# Substitutions in an antibody Fv modelled against ketohydroxyglutarate aldolase

The target is ketohydroxyglutarate aldolase from Ornithinimicrobium cerasi, possibly a single domain of it: MTSRRVTVTVDDGHVDAVLDVAAELARRGMTVESVLQALGIVTGTADHPEELRDVPGVLSVDAEQDVRLAPPGADVQAAEVSPDG

The starting Fv, numbered sequentially along each chain: VH: DVQLQESGPSLVKPSQTLSLTCSVTGDPDSSEPWSWIRKFPGNRLEYMGFVFSDGSTNYNPSLKSRISITRDTSKNQYYLDLNSVTTEDTATYYCANAPGYYWGQGTLVTVSA VL: DIVLTQSPATLSVTPGNSVSLSCRASQSVLLLLHWYQQKSHESPRLLIKYASQSLSGIPSRFSGSGSGTDFTLSINSVETEDFGMYFCQQERTPPVTFGGGTKLEIK

Backbone model:
């Protein structure tokens, strides 16, 4: 059970309801870390990102696969963390 | 418009299974998740779980070994099964959508020997 | 679990006066907080969603504010039909949790 960072993009039909999409993602097990309403983006972590793709209003779910956060001087595959809101 | 009504027994003995039905009428949005919530004596509300439009579920971890929530889309009915009840499961049980725009009237279930 | 602490537990008010009800979260819930009213012998009713968003059919005297960990429900000029229980609910982090409630009663 490995929590993975995810970036969820909300489709054009739901840009006025991004908080509704964020709430649904949370109900399905996502820990929501930011909601960028103007951009239609919800970020956070999830154990099962594949389960989020069926949430109404979701255009895409981009999950960290083989990338981990790289501390300075570590093995680098750069992972960019969304700013804490 | 949309109306929810819980039905089931009002008295259940310890160790039995509590089974309730939520019947939905009107014109519900079929994509919304449906949930069960209960209110204990003393006004404490506890979320029990969701069933989603695709039939998948998310349960409160405190109940996960005992709870099952299912749906019948053709009947607009949602079901709660809570196994191995004790007197601490005495509560008023509600069905609701999420966020709770619609709530059922609530049904008091007493668990008593 | 995210704990929501509501204060005060009971609030006595004379109709016509204004009140504020507090909900504090043990960790940030962003804007994913809702307010419900439950009158005696009734089911809960959603008053405010996402901290501050109004709903059709809810009197304008109800308003919400806050984000993160500190949230307030305000009732301007309380009316006699407003007495009852008020609950906050978060849905940022499963499991969904409710506050312990504030009882609004006639003074």
């Amino acid at each position: 059970m490995t929590s993975r960072r995810v970036t969820v993009t909300v489709d054009d039909g739901h840009v006025d309801a991004v908080l509704d999409v964020a709430a649904e993602l949370a109900r399905r097990g996502m820990t929501v870390e930011s909601v960028l309403q103007a951009l239609g983006i919800v970020t956070g972590t999830a154990d099962h990102p594949e389960e989020l793709r069926d949430v109404p209003g979701v255009l895409s779910v981009d999950a960290e696969q083989d990338v981990r956060l790289a501390p300075p001087g570590a093995d680098v595959q750069a992972a960019e963390v969304s700013p804490d809101g | 418009d949309v109306q929810l009504q819980e039905s089931g027994p009002s008295l259940v003995k310890p160790s039995q299974t509590l089974s309730l039905t939520c019947s939905v009428t009107g014109d519900p949005d079929s994509s919304e998740p449906w949930s069960w919530i209960r209110k204990f004596p003393g006004n404490r509300l506890e979320y029990m779980g969701f069933v989603f439009s695709d039939g998948s579920t998310n349960y409160n971890p405190s109940l996960k070994s005992r709870i099952s929530i299912t749906r019948d889309t053709s009947k607009n009915q949602y079901y709660l099964d809570l196994n191995s009840v004790t007197t601490e499961d005495t509560a008023t049980y509600y069905c609701a959508n999420a966020p709770g725009y619609y709530w059922g009237q609530g049904t008091l279930v007493t668990v008593s020997a | 679990d995210i704990v929501l602490t509501q204060s005060p537990a009971t609030l006595s008010v004379t109709p016509g006066n204004s009140v504020s009800l507090s909900c504090r979260a043990s960790q940030s819930v962003l804007l994913l907080l809702h307010w419900y009213q439950q009158k005696s012998h009734e089911s809960p009713r959603l008053l405010i969603k996402y901290a501050s968003q109004s709903l059709s059919g809810i009197p304008s005297r109800f308003s919400g504010s806050g984000s993160g960990t500190d949230f307030t429900l305000s009732i301007n000029s309380v009316e006699t039909e407003d007495f009852g229980m008020y609950f906050c609910q978060q849905e940022r982090t499963p499991p969904v949790t409710f506050g312990g409630g504030t009882k609004l009663e006639i003074k």

Nothing here has been tested at the bench, so every structure and every effect on binding is a model's prediction.

## Mutant 1: heavy P99R, light V96E

This pair is favored by the calculation over the starting design. Heavy P99, in CDR-H3, only grazes R27 of the target helix, whereas the long, positive arginine reaches target D20 and forms a salt bridge. In CDR-L3, light V96 has no steady contact, and the glutamate comes just within reach of target R27. A like-charge approach between heavy D54 and the target's own D54 also disappears.

The new salt bridge is the most obvious explanation, though the two substitutions cannot be separated. Both are carried forward, and this mutant becomes the incumbent.

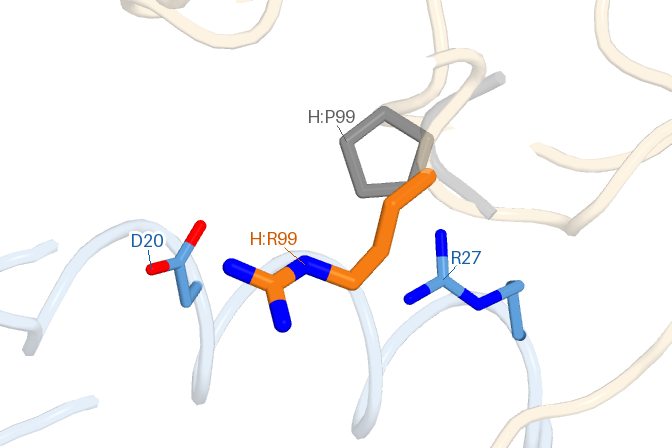
Heavy P99R with target D20 and R27, showing the old side chain in gray, the new one in orange and the target's residues in blue. Only one of the repeated predictions is pictured each time, with dashes for its possible hydrogen bonds; the text counts only contacts that most of the models share.

## Mutant 2: light R92E, light E96V

The mutant scores far below the incumbent. Light R92, in CDR-L3, hydrogen-bonds to the backbone of V32 in a target loop. Glutamate still packs there and makes a backbone-to-backbone hydrogen bond, but it reverses the charge near target E33, which may be unfavorable. Restoring light V96 removes the acid near target R27, and the two D54 residues approach each other again. Light L32 and P94 gain packing on target V32 and G29, respectively, but neither substitution is kept.

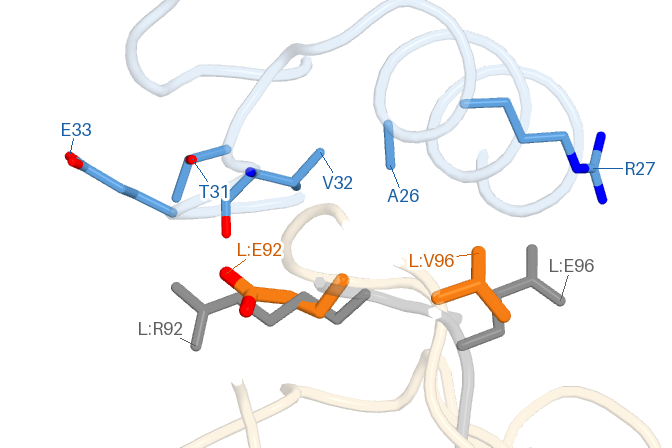
Light R92E and E96V, shown with target A26, R27, T31, V32 and E33.

## Mutant 3: heavy F52E, light Y50H

The calculation finds little to choose between this mutant and the incumbent. Heavy F52, in CDR-H2, lies against target R27 and R28. Glutamate gives up the R27 packing and gains a salt bridge to R28, but sits close to the like-charged target E24. Heavy N58 also loses its hydrogen bond to the R27 backbone.

In CDR-L2, histidine preserves light Y50's packing on target L19 and D20 and its hydrogen bond to D20. It no longer reaches target A23, while light L32 settles against L19. Gains and losses plausibly cancel, and the incumbent stays.

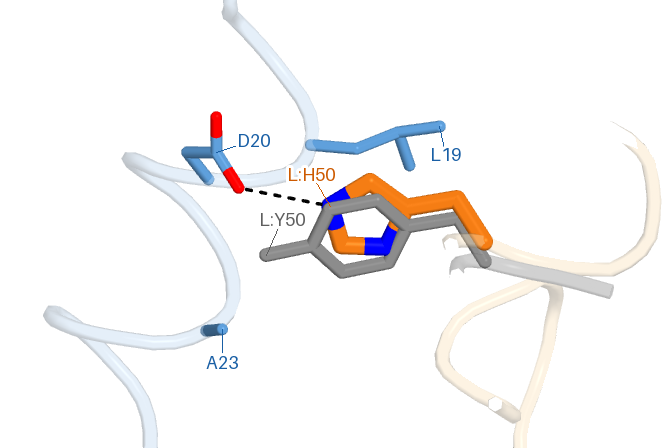
Light Y50H beside target L19, D20 and A23.

## Mutant 4: heavy F52A, heavy N58Q, light E91D

These substitutions are expected to reduce affinity sharply. The model cannot place the mutant on the target with confidence, so only the old contacts offer a clue. Heavy F52 packs on target R27 and R28, heavy N58 hydrogen-bonds to the R27 backbone, and light E91 in CDR-L3 forms a salt bridge with R27 while touching A23.

Removing the ring, lengthening the amide and shortening the acid together may disturb too much around that one arginine. The incumbent is unchanged.

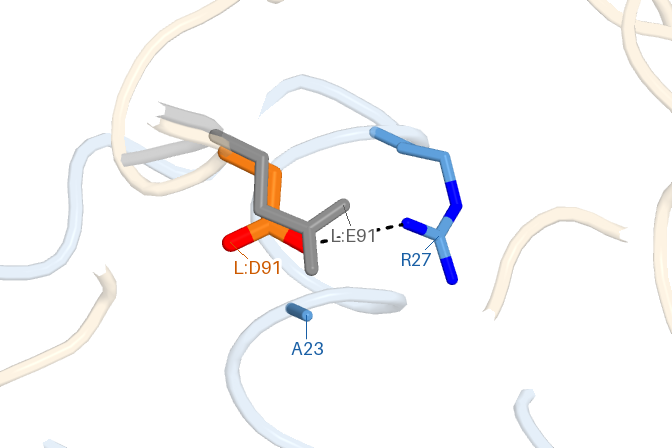
Light E91D, with target A23 and R27 drawn.

## Mutant 5: light L31D, light L32I, light Y50N

The calculation strongly disfavors this combination, and it yields no reliable bound structure. In the incumbent, light L31 of CDR-L1 packs on target L19, light L32 brushes it, and light Y50 covers L19, D20 and A23.

Aspartate is a poor partner for a leucine and would bring negative charge toward target D20, making L31D a reasonable suspect. However, the branched isoleucine and smaller asparagine reshape the same patch, so the blame cannot be assigned. None is retained.

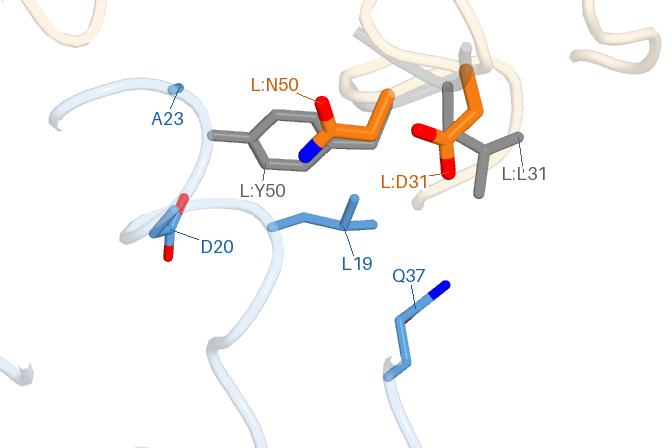
Light Y50N and L31D, with the mutant laid onto the earlier design's pose, near target L19, D20, A23 and Q37.

## Mutant 6: heavy F50Q, heavy F52L

Predicted affinity falls far short of the incumbent's. Both CDR-H2 phenylalanines pack on target R27. Glutamine at heavy 50 keeps that contact, but leucine at heavy 52 touches only target R28, and heavy A98 loses its packing on R27 too.

Aromatic faces make good surfaces for an arginine's flat, positive end. Losing both rings with no new charge pairing in return probably explains the drop, and the phenylalanines stay.

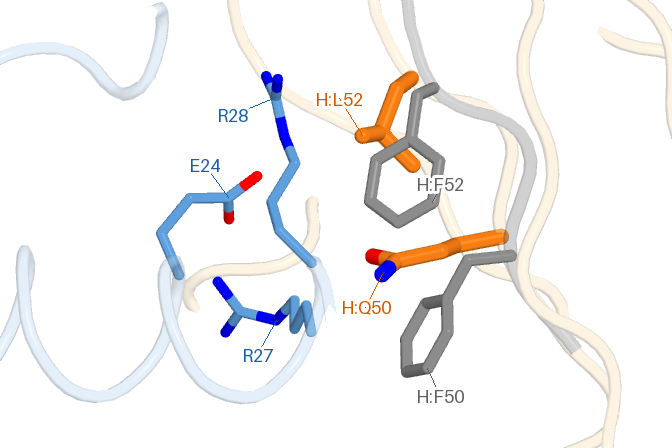
Heavy F52L and F50Q alongside target E24, R27 and R28.

## Mutant 7: light R92E, light P94V

This pair is heavily disfavored by the calculation. Light E92 loses the arginine's hydrogen bond to the target V32 backbone and only skims A26, M30, T31 and V32. Valine at light 94, like the proline before it, makes marginal contact around target A26, though it may leave CDR-L3 more flexible. Heavy A98 gains a backbone hydrogen bond to target R27, evidently not enough to compensate.

R92E has now fared badly with two different partners, which suggests that an acid is unsuitable there. Both substitutions are dropped.

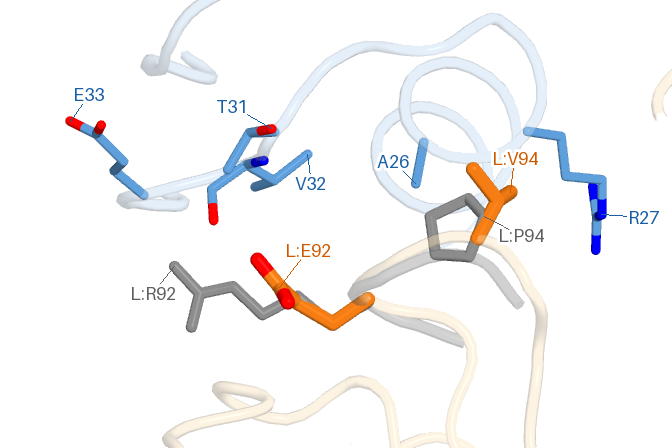
Light R92E and P94V with target A26, R27, T31, V32 and E33.

## Mutant 8: heavy F52Y, light Y50K

The result scores well below the incumbent, a large drop. Light K50 trades the tyrosine's hydrogen bond to target D20 for a salt bridge and keeps packing on L19 and D20, though not A23. Light L32 gains contact with L19.

On the heavy chain, Y52 packs on target R28 but no longer on R27, while P33 comes away from target E24 and A98 from R27. The added hydroxyl may shift the ring and its neighbors, at a cost the salt bridge cannot repay. The incumbent holds.

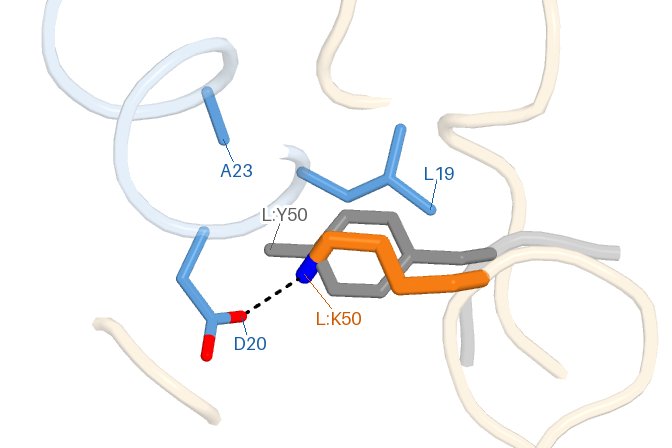
Light Y50K next to target L19, D20 and A23.

## Mutant 9: heavy N58D, light L30I

The two changes are expected to reduce affinity. Heavy N58, in CDR-H2, hydrogen-bonds to the backbone of target R27, while aspartate makes no lasting contact. An amide can donate a hydrogen bond to a backbone carbonyl and a carboxylate cannot, which may account for the loss.

In CDR-L1, light I30 keeps the leucine's packing on target V32 and extends it to E33 on the adjoining strand. That looks harmless, but it is not tested alone, and neither change is adopted.

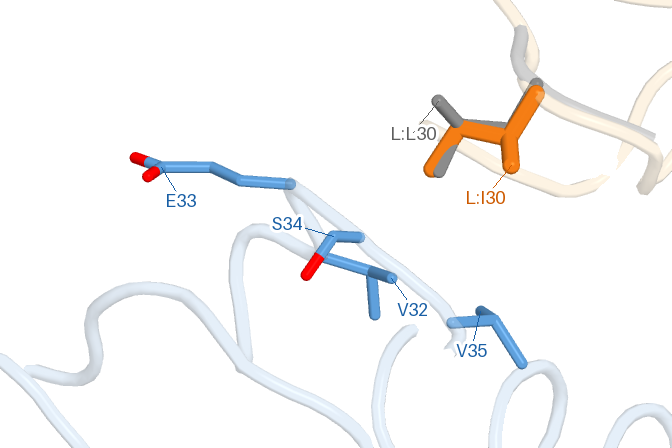
Light L30I, shown with target V32, E33, S34 and V35.

## Mutant 10: light Y50H, light R92S

This mutant scores below the incumbent. Light H50 packs on target L19 and D20, but here lacks both the hydrogen bond to D20 and the contact with A23. The short light S92 loses the hydrogen bond to the target V32 backbone and makes only glancing contacts.

There is some compensation: light K49 forms a salt bridge with target D20, light L32 packs on L19, and heavy A98 makes a backbone hydrogen bond to R27. The lost interactions seem to matter more, and the incumbent remains.

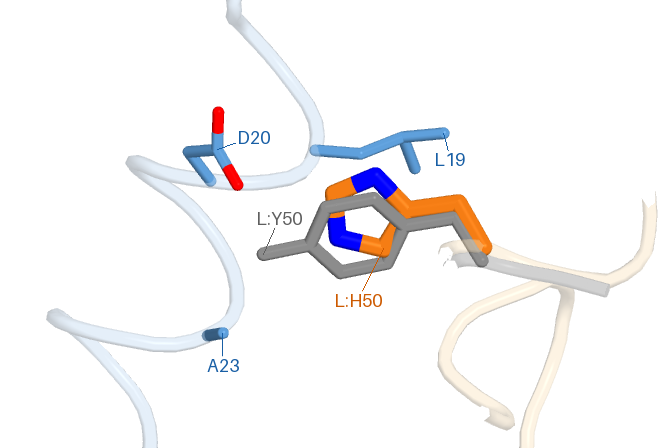
Light Y50H with target L19, D20 and A23 in view.

## Mutant 11: heavy S35D, light Y50N, light R92K

Together these are expected to enhance affinity. Heavy S35, in CDR-H1, has no consistent contact, but aspartate forms a salt bridge with target R27. Light N50 is smaller than tyrosine yet still packs on target L19 and hydrogen-bonds to D20. Light K92 preserves both the positive charge and the hydrogen bond to the target V32 backbone.

Nearby, light L32 packs on target L19 and A22, and heavy R99 on target E24, although heavy A98 leaves R27. The likely benefit is a new charge pair with the existing hydrogen bonds intact. Y50N is evidently tolerated in this setting, so it need not have caused the result in mutant 5. All three enter the new incumbent.

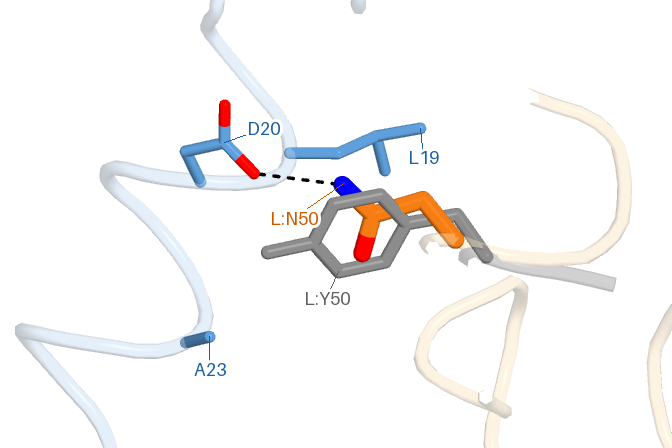
Light Y50N against target L19, D20 and A23.

## Mutant 12: heavy F52T, heavy D54F, light K92N

A large loss of affinity is predicted. Heavy T52 hardly reaches target R28, where the phenylalanine covers both R27 and R28. Heavy F54, also in CDR-H2, gives up the aspartate's salt bridge to R28 and instead packs on target D54. Light N92 loses the lysine's hydrogen bond to the target V32 backbone.

Heavy F50 picks up packing on R28, but heavy R99 now sits near the like-charged R27. Each substitution removes an interaction, so all could contribute, and all are discarded.

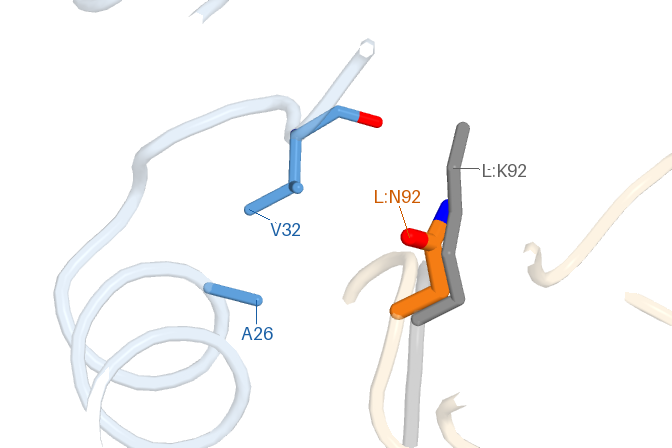
Light K92N near target A26 and V32.

## Mutant 13: heavy D54N, light L31I, light P94M

The calculation disfavors this set by a wide margin. Heavy N54 keeps the aspartate's shape but not its charge, and the salt bridge to target R28 fades to a faint contact. Light I31 still packs on target L19, while light M94 packs on R27 in place of the proline's contact with A26.

Heavy F52 also loses R27, light L32 loses target A23, and heavy R99 again approaches R27. As in mutant 12, the drop coincides with removal of the acid at heavy 54, suggesting that it matters. The incumbent is retained.

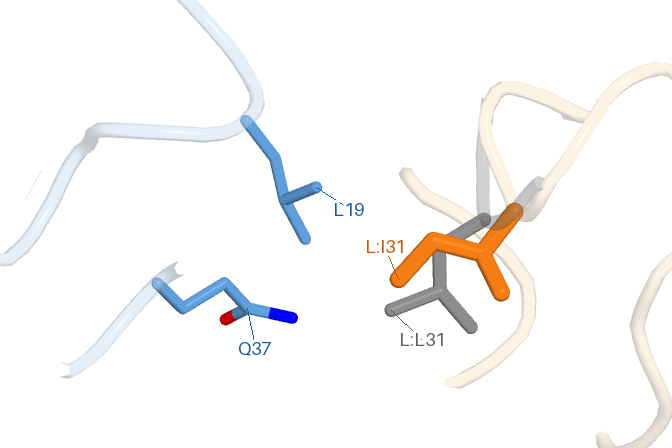
Light L31I, with target L19 and Q37 drawn.

## Mutant 14: heavy E32V, heavy P33S

This CDR-H1 pair scores above the incumbent. Heavy E32 sits close to target E24, acid beside acid, and valine removes that pairing without making a steady contact of its own. Heavy P33 only brushes target E24 and R27, whereas serine hydrogen-bonds to R27.

Relief of repulsion and the added hydrogen bond are both plausible contributors. The two substitutions are carried forward in the new incumbent.

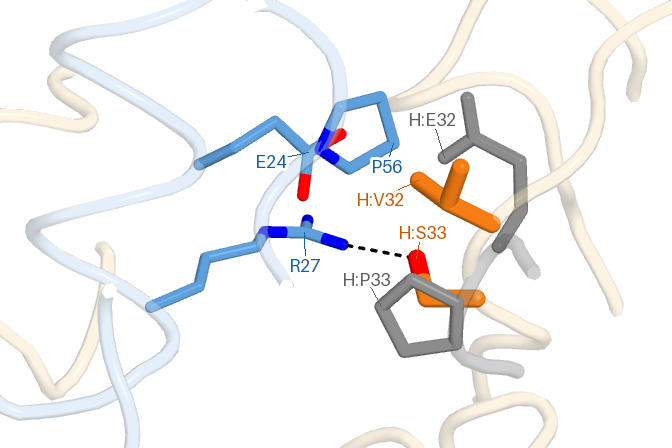
Heavy P33S and E32V with target E24, R27 and P56.

## Mutant 15: heavy F50Y, light E91D

Predicted affinity is essentially unchanged. Heavy Y50 packs on target R27 as phenylalanine does. The shorter light D91 loses the glutamate's salt bridge to R27 and its packing on A23. Meanwhile heavy Y47 packs on R27, heavy V32 packs on target E24, and the two D54 residues draw close again.

Losing a salt bridge costs surprisingly little here, perhaps because other acids, including heavy D35, now surround R27. With no clear gain, the incumbent stays.

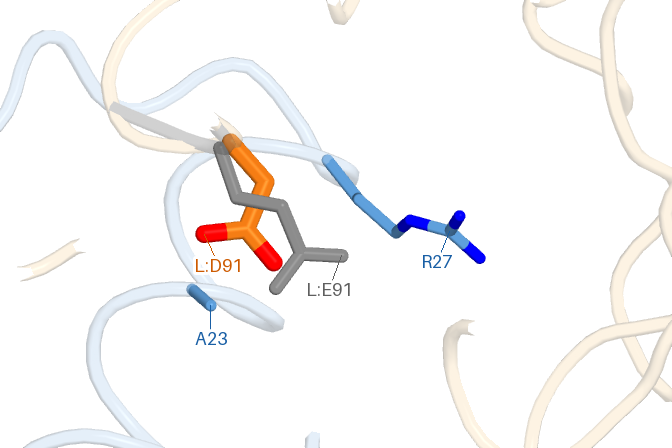
Light E91D beside target A23 and R27.

## The final design and what the target wants

The best design is mutant 14, which scores far above the start and has a confidently predicted interface. It carries heavy E32V, P33S, S35D and P99R, with light Y50N, R92K and V96E.

Its sequence is: VH: DVQLQESGPSLVKPSQTLSLTCSVTGDPDSSVSWDWIRKFPGNRLEYMGFVFSDGSTNYNPSLKSRISITRDTSKNQYYLDLNSVTTEDTATYYCANARGYYWGQGTLVTVSA VL: DIVLTQSPATLSVTPGNSVSLSCRASQSVLLLLHWYQQKSHESPRLLIKNASQSLSGIPSRFSGSGSGTDFTLSINSVETEDFGMYFCQQEKTPPETFGGGTKLEIK

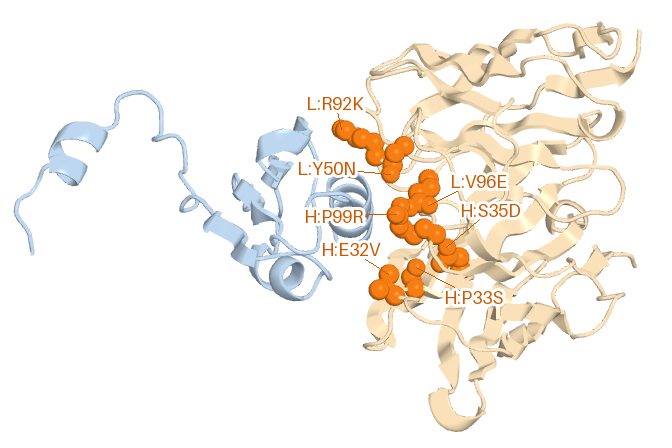
The whole final complex, with the target in pale blue, the binder in pale orange and the side chains that differ from the start as orange spheres.

The predictions favor a binder built around target R27. Acids at heavy 35, light 91 and light 96 pair with its charge, heavy S33 and framework Y47 hydrogen-bond to it, and heavy N58 holds its backbone. Heavy F50 and F52 supply aromatic packing, and heavy D54 pairs with the neighboring target R28. Tyrosine at heavy 50 with aspartate at light 91 is tolerated. At heavy 52, the only replacement found in a mutant that holds level is glutamate, which gains a salt bridge to R28.

The acidic part of the helix, target D20 and E24, suits positive partners: heavy R99 reaches both, and light framework K49 pairs with D20. Light 50 can be as small as asparagine while still hydrogen-bonding to D20. Target L19, A22 and A23 suit the nonpolar light L31 and L32. At target V32, the calculation favors nonpolar packing from light 30 and a long, basic side chain at light 92 that reaches the backbone.

The patterns to avoid are an acid or a short side chain at light 92, loss of the acid at heavy 54 or the amide at heavy 58, and removal of aromatic packing on R27 with nothing in return. Acids facing target E24 or L19 also look unfavorable. Every mutant combines several substitutions, so these preferences are inferred from combinations and remain predictions.